The target is PqqD, the pyrroloquinoline quinone biosynthesis peptide chaperone from Burkholderiales.

Target sequence: MNTALPLLSEHLRMRYEPAHAVWMLFLPDGVMKLNDSAAEIIRRCDGRHTVQAIVNELEELFETSGIATQVQTLIDEGTRRGWLV

Starting minibinder, 93 residues: MFWEVLREVLERRGMGEDYEGMKRNLERDLREAVERFRRGETDEREFKNDLLDAFDENLLEVVLSRGLLSFPAPDLDRAFREYVEELYEEAAR

In silico complex, binder last:
Amino acid sequence: MNTALPLLSEHLRMRYEPAHAVWMLFLPDGVMKLNDSAAEIIRRCDGRHTVQAIVNELEELFETSGIATQVQTLIDEGTRRGWLV
Amino acid sequence: MFWEVLREVLERRGMGEDYEGMKRNLERDLREAVERFRRGETDEREFKNDLLDAFDENLLEVVLSRGLLSFPAPDLDRAFREYVEELYEEAAR
């Protein structure tokens, strides 16, 4: 399927838990903690951002460059796992 | 069947002692959401979201209070979503 505008599957939910300062991902078969970088990528997977737009936003936010491969790799893995559509 | 799935998931992880406390807290939160819906304070979408929020918050309290980074829970999410529909049908009657 085309992932030009990646979107978190409606079968999953992200929740921020402020007392522990963590993002949690609710899946059909459980829940898991997301590390901060994965959470920043996935929370932008709203069907309205291209992968490049996600990269641009995160490079600007963190004042860095060269993360395109890391972002694409996570999005590819999320698509493979059925997290992203 | 949701409550049976919850008990099994917790017991499989050696957390059977958390079941009664979690059930009590979640039932309280679900009851409060039903009462708000019956008073007309929420619509169907808001009501179902309130139920899911209650589930998520109560599960995370148990999982995170034990310091867990992941919590395998086969069938639990599906079972609760089915329970949401049952609660909605009952509350909307």

Every structure and outcome described here comes from computation, and none was measured.

The first step was D56G, in the binder's third helix, and predicted binding fell relative to the starting design. D56 had formed salt bridges with the target's R13 and R15 while resting against R15 and F26. Glycine has no side chain to supply either the charge or the packing, and the model could no longer place the binder with confidence.

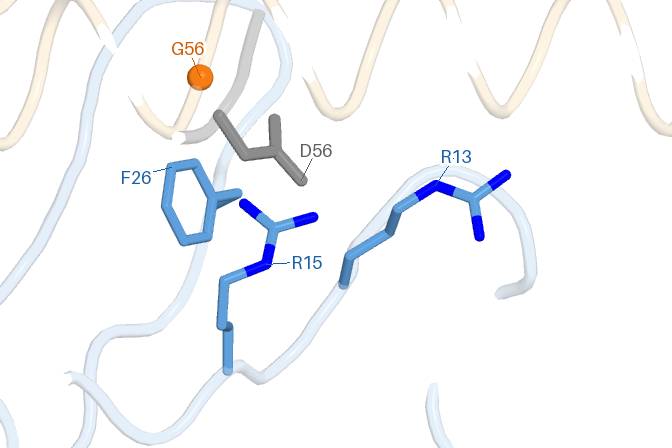
D56G beside target residues R13, R15 and F26, with the old side chain in gray, the new residue in orange and the target's residues in blue. Here and below, any dashes link polar atoms that lie close in one sampled model; the discussion ignores those that don't recur across predictions.

Next came D56L, which was computed to bind worse than the current lead, still the starting design. Leucine could in principle lie against the target's F26, but it cannot pair with arginines. No reliable binding arrangement emerged, suggesting that hydrophobic bulk was a poor substitute for the acid.

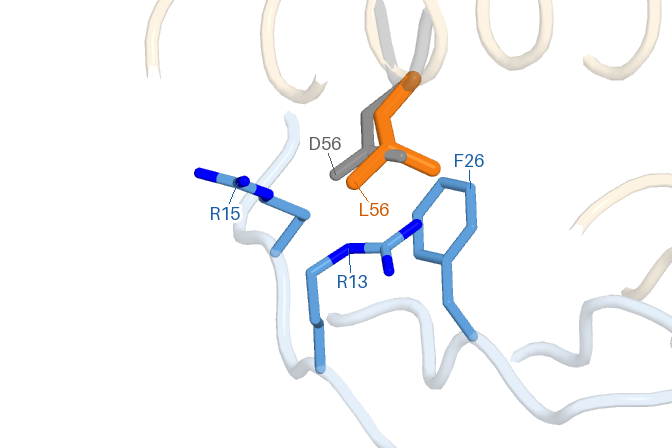
D56L laid onto the earlier design's pose, with target residues R13, R15 and F26.

Introducing D56K into the binder decreased its predicted affinity. Lysine put a positive charge where the aspartate had faced the target's positive R13 and R15. Repulsion is a natural explanation, though the modelled complex was too uncertain to show it.

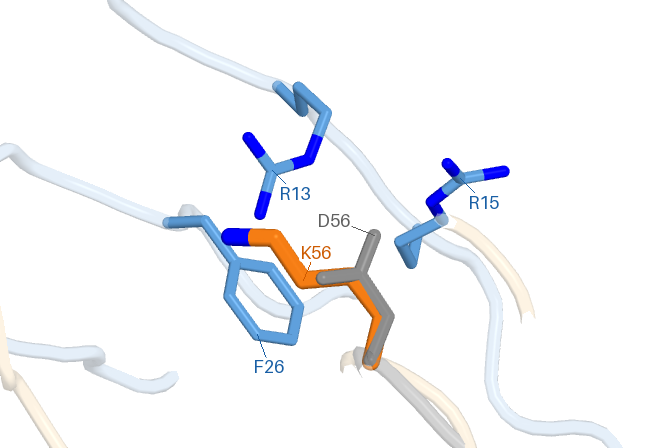
D56K superimposed on the earlier design's pose, beside the target's R13, R15 and F26.

The D75E variant, edited in the fourth helix, was expected to bind the target worse. D75 had only grazed the target's P28, and glutamate keeps the same charge on a slightly longer side chain. Even so, the binder's placement became doubtful, a result that so faint a contact does not explain.

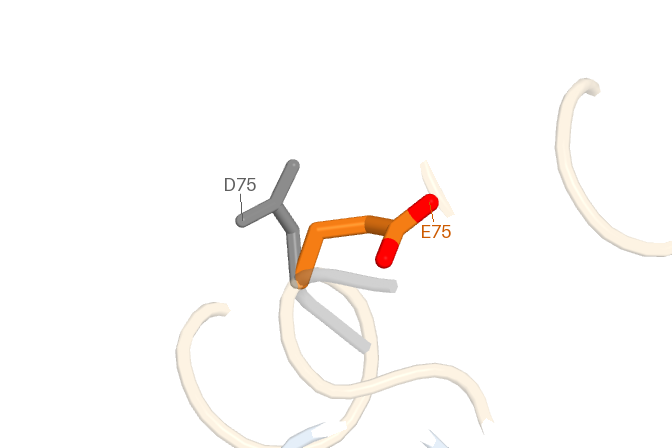
D75E laid onto the earlier design's pose, with no target residue close enough to draw.

With P74N, one position earlier, what came back was a decline in modelled binding. The proline had brushed the target's D29, and the asparagine variant had no dependable pose. Proline restricts the backbone and often suits the start of a helix, so losing it may have loosened this part of the binder.

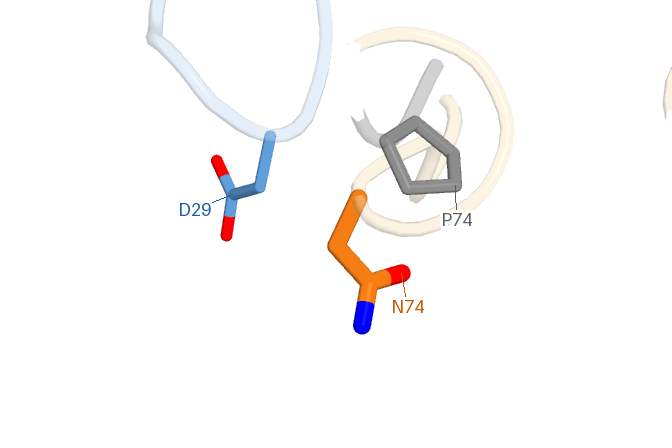
P74N next to the target's D29.

Per the model, D56S moved binding downward from the current lead. Serine is small and polar and can form hydrogen bonds, but it lacks the charge that had paired with the target's R13 and R15. The complex again became uncertain, which suggested that polarity alone was not enough here.

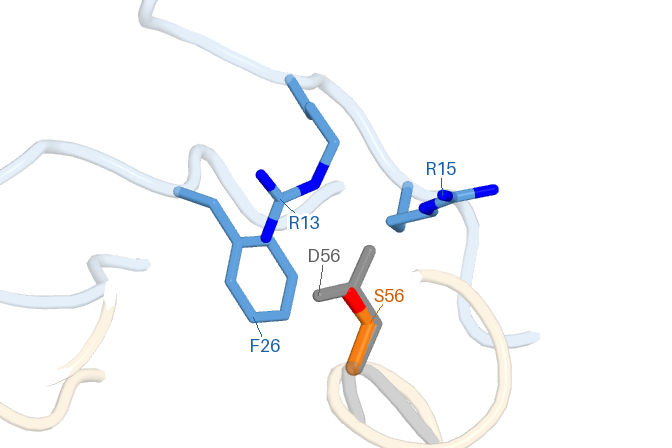
D56S laid onto the earlier design's pose, with R13, R15 and F26 of the target.

Set against the current lead, L69F came out worse in the prediction. L69, in a binder loop, had made a backbone-to-backbone hydrogen bond with the target's K33. Phenylalanine has the same backbone atoms to offer, so its larger ring may have been hard to accommodate, but there was no trustworthy pose in which to check.

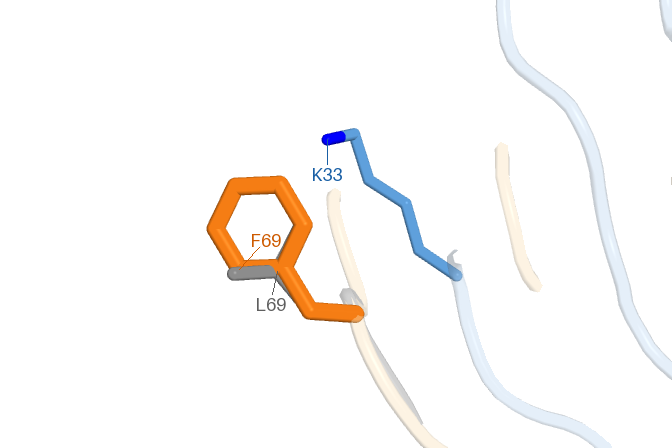
L69F alongside the target's K33.

Putting L64M into the third helix lowered the computed affinity. L64 had nestled against the target's E17, H20, V22 and M24, whereas the methionine variant could not be positioned reliably. Both side chains are hydrophobic, so this patch may prefer leucine's compact, branched shape to a longer, more flexible one.

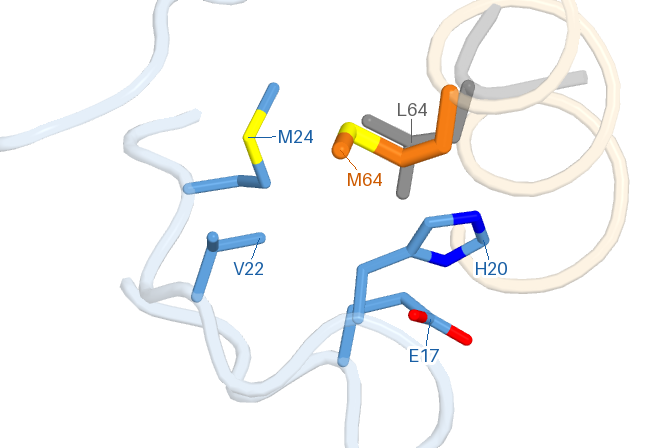
L64M among target residues E17, H20, V22 and M24.

The L76F variant was predicted to bind less well. L76, in the fourth helix, had no consistent contact with the target, yet the edit left the binding arrangement unresolved. The contacts offer no explanation, although a larger ring could have disturbed the binder's own packing.

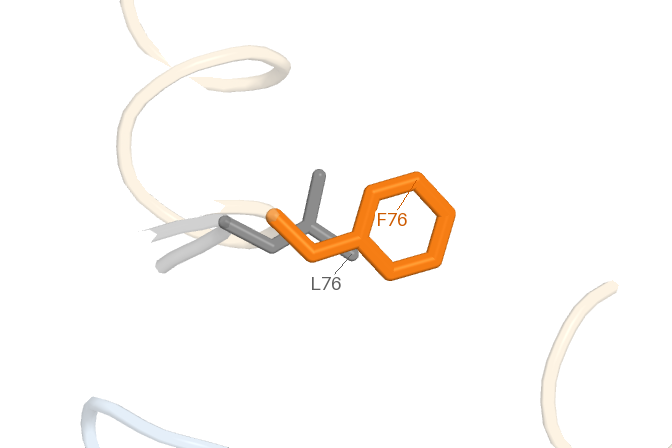
L76F, with no target residue near enough to be shown.

D56F brought a drop in expected binding. An aromatic ring might have stacked on the target's F26 or against an arginine, but no convincing complex appeared. Glycine, leucine, lysine, serine and phenylalanine had now all fallen short of aspartate, and the simplest inference is that each lacked the negative charge to pair with the target's R13 and R15.

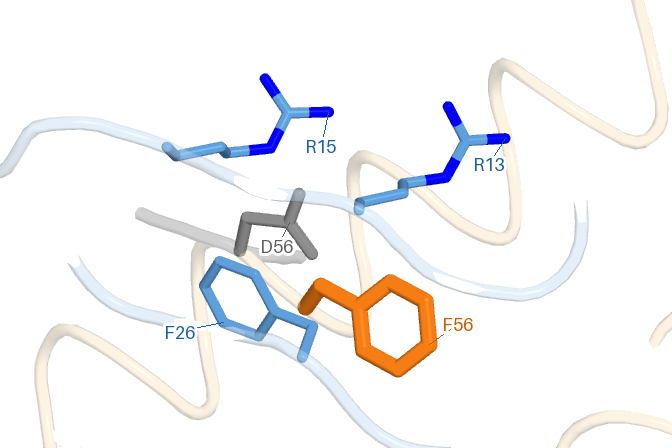
D56F with the target's R13, R15 and F26.

According to the model, binding also went down after L59M. This third-helix leucine had lain at the fringe of the target's F26 and V31, and with methionine the binder's position was uncertain. Such light contacts say little about the cause. The starting design remained the current lead.

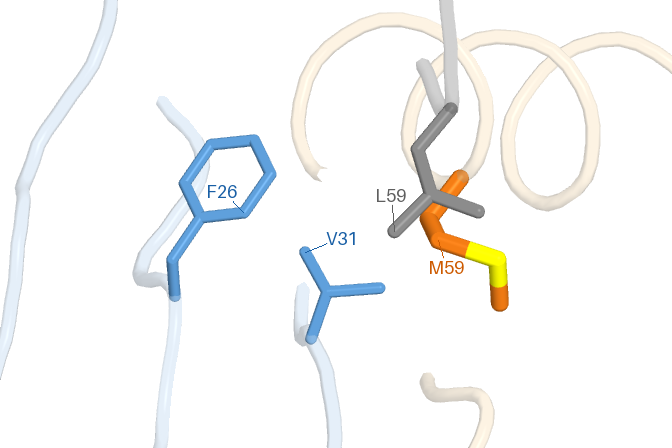
L59M near target residues F26 and V31.

Compared with that design, E61R was predicted to bind better, and it became the current lead. Neither the old glutamate nor the new arginine, in the third helix, kept up any contact with the target. The gains appeared elsewhere, as binder L60 now leaned on target E17 and binder L69 packed against target K33.

The effect therefore seems to have been indirect. Reversing the charge may have made this helix a more agreeable neighbor for the target's acidic E17, or it may have steadied the binder itself.

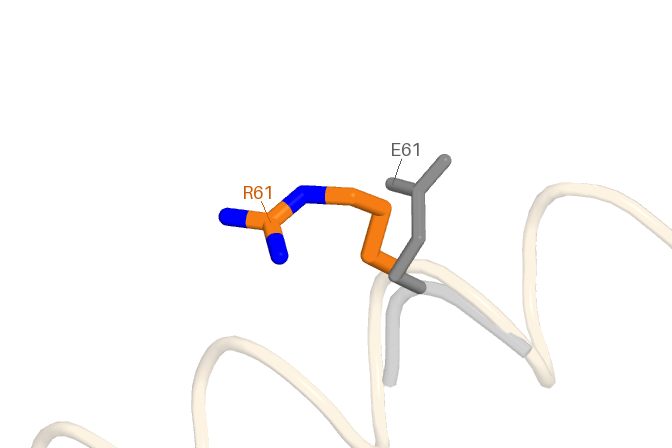
E61R, with no target residue within drawing distance.

Introducing D53A on top of E61R increased the predicted affinity, and the edit was carried forward. D53, also in the third helix, had formed a salt bridge with the target's R15, which alanine hardly reached. In exchange, binder L52 settled against target R13, and binder F71 against target V31.

A salt bridge is not automatically a net gain, because charged groups must shed water and adopt a suitable geometry to make one. With the binder's D56 already engaging R15, another acid may have cost more than it returned.

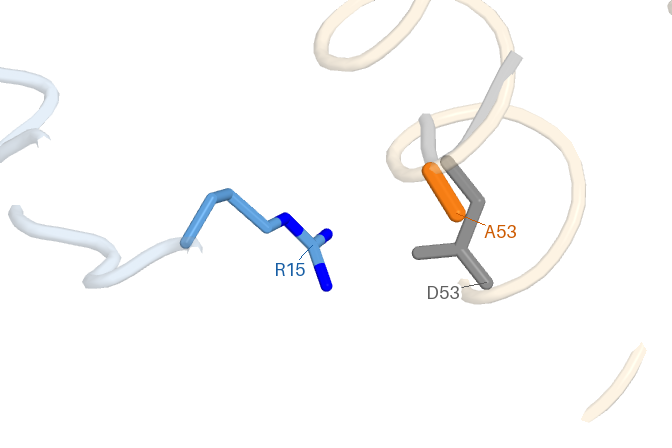
D53A beside the target's R15.

The P72H variant was modelled as binding about as well as the current lead, and it was not kept. P72, in the binder's strand, had only skimmed the target's D29 and G30. Histidine added a hydrogen bond to the backbone of D29, but binder F71 lost its packing against target V31. The gain and the loss may have roughly cancelled.

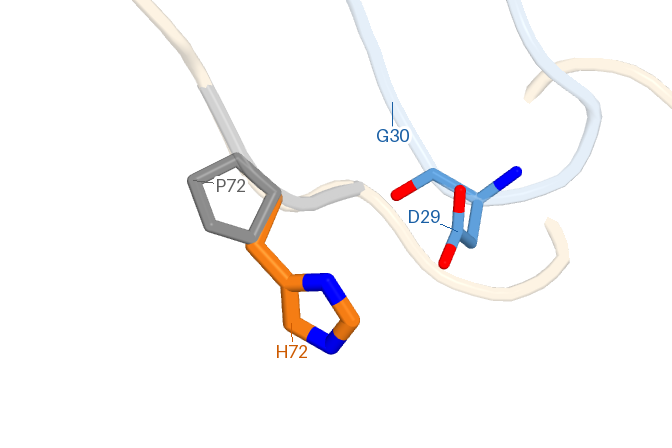
P72H with target residues D29 and G30.

With L64F, the result was a steep decline in predicted binding. Leucine's fit against the target's E17, H20, V22 and M24 gave way to a complex the model could not settle on. Taken together with L64M, this suggested that the patch selects for shape as well as hydrophobicity, since neither a flexible chain nor a broad ring could stand in for leucine.

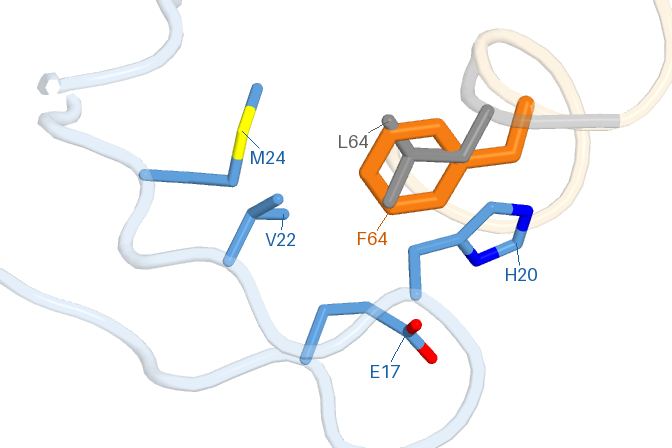
L64F among the target's E17, H20, V22 and M24.

Per the model, D77F moved binding upward, and it joined E61R and D53A in the current lead. D77, in the fourth helix, had made a salt bridge with the target's R13 and rested on P28. Phenylalanine gave up that bridge and spread across the target's F26, P28, D29 and G30. Nearby, binder P74 now packed against target D29, while binder R81 formed a hydrogen bond to the backbone of target P28 and no longer sat close to the like charge of target R13.

An aromatic side chain, a proline and the exposed backbone around a glycine make a plausible resting place for a flat ring. The benefit probably combined that fit with the more comfortable position of R81.

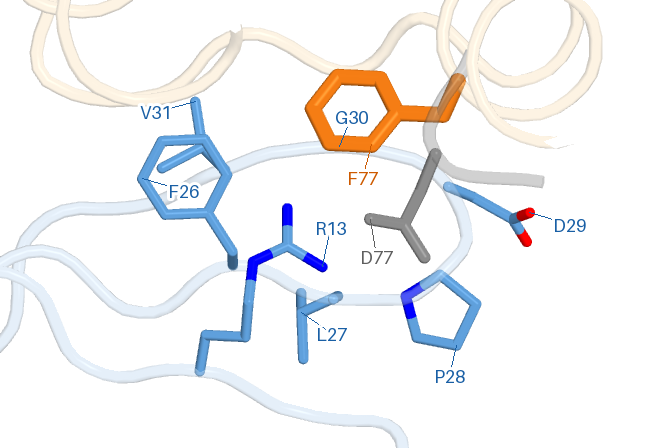
D77F with target residues R13, F26, L27, P28, D29, G30 and V31.

Against this new lead, A53D came out far worse in predicted binding, so alanine stayed. Restoring the aspartate restored its salt bridge with the target's R15, but binder L60 lost its packing against target E17. Alanine had now outranked aspartate both with and without F77. In each comparison the bridge came with less packing elsewhere, hinting that it held the helix in a less favorable position.

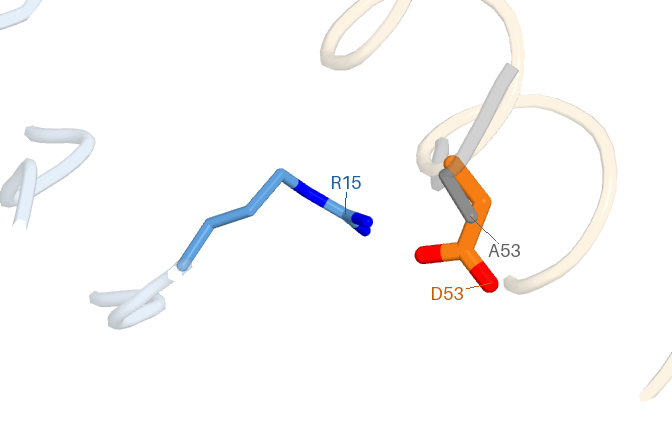
A53D next to the target's R15.

Introducing P74H sharply decreased the computed affinity, and the current lead was unchanged. Like the proline, histidine lay against the target's D29. It also added a backbone-to-backbone hydrogen bond there, and binder L60 gained contact with target V31. However, binder F77 lost its packing against D29, and binder R81 lost its hydrogen bond to target P28.

Both lost contacts had arrived with D77F. As with P74N, a reasonable reading is that proline's rigidity helped position the start of the fourth helix, and that new local contacts could not make up for it.

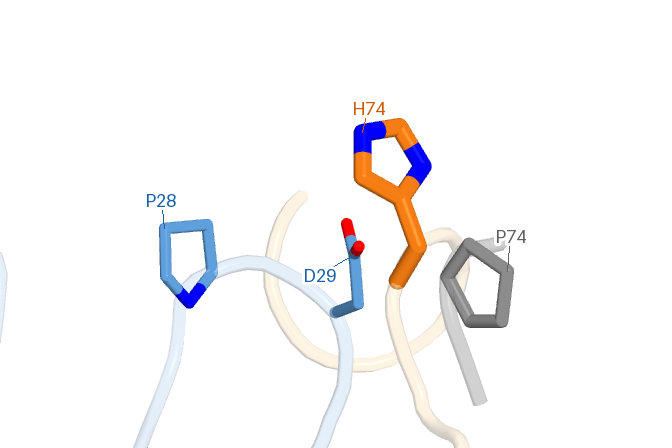
P74H beside target residues P28 and D29.

The best design overall was D53A/E61R/D77F. It was predicted to bind far better than the starting design, and its interface was modelled with confidence.

Final sequence: MFWEVLREVLERRGMGEDYEGMKRNLERDLREAVERFRRGETDEREFKNDLLAAFDENLLRVVLSRGLLSFPAPDLFRAFREYVEELYEEAAR

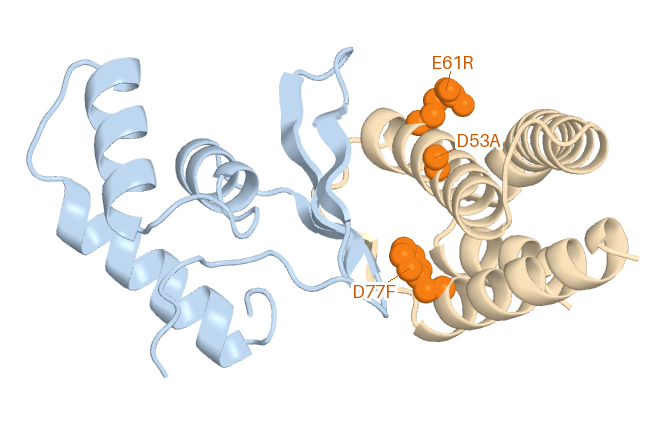
The whole final complex, with the target in pale blue, the binder in pale orange and the side chains changed by D53A/E61R/D77F as orange spheres.

For this target, the predictions favor a binder with a well-placed acid and closely fitted hydrophobic side chains. The acid is D56, which pairs with the target's R13 and R15 and outranked every neutral or positive replacement tried. Along the same helix, leucines provide the packing: L52 against target R13, L60 against target E17, M24 and F26, and L64 against target E17, H20, V22 and M24. The predictions also prefer a small, neutral alanine at binder position 53 and an arginine at 61, though the latter appears to act indirectly.

Further along the binder, L69, F71 and A73 make backbone hydrogen bonds to the target's K33, V31 and D29, respectively, while binder S70 rests on target M32. Backbone geometry probably matters most in this stretch. Around the target's P28 and D29 loop, the favored binder residues are a rigid proline at 74 and an aromatic ring at 77, with R81 reaching the target's backbone.

The predictions argue against removing the charge at binder position 56, restoring the acid at 53, replacing the proline at 74, or exchanging L64 for methionine or phenylalanine. L59M, L69F, D75E and L76F were also disfavored, for less clear reasons and only in the starting design. An added salt bridge or hydrogen bond is best judged together with what happens around it, since here the variants that gained one were often no better off once packing was lost elsewhere.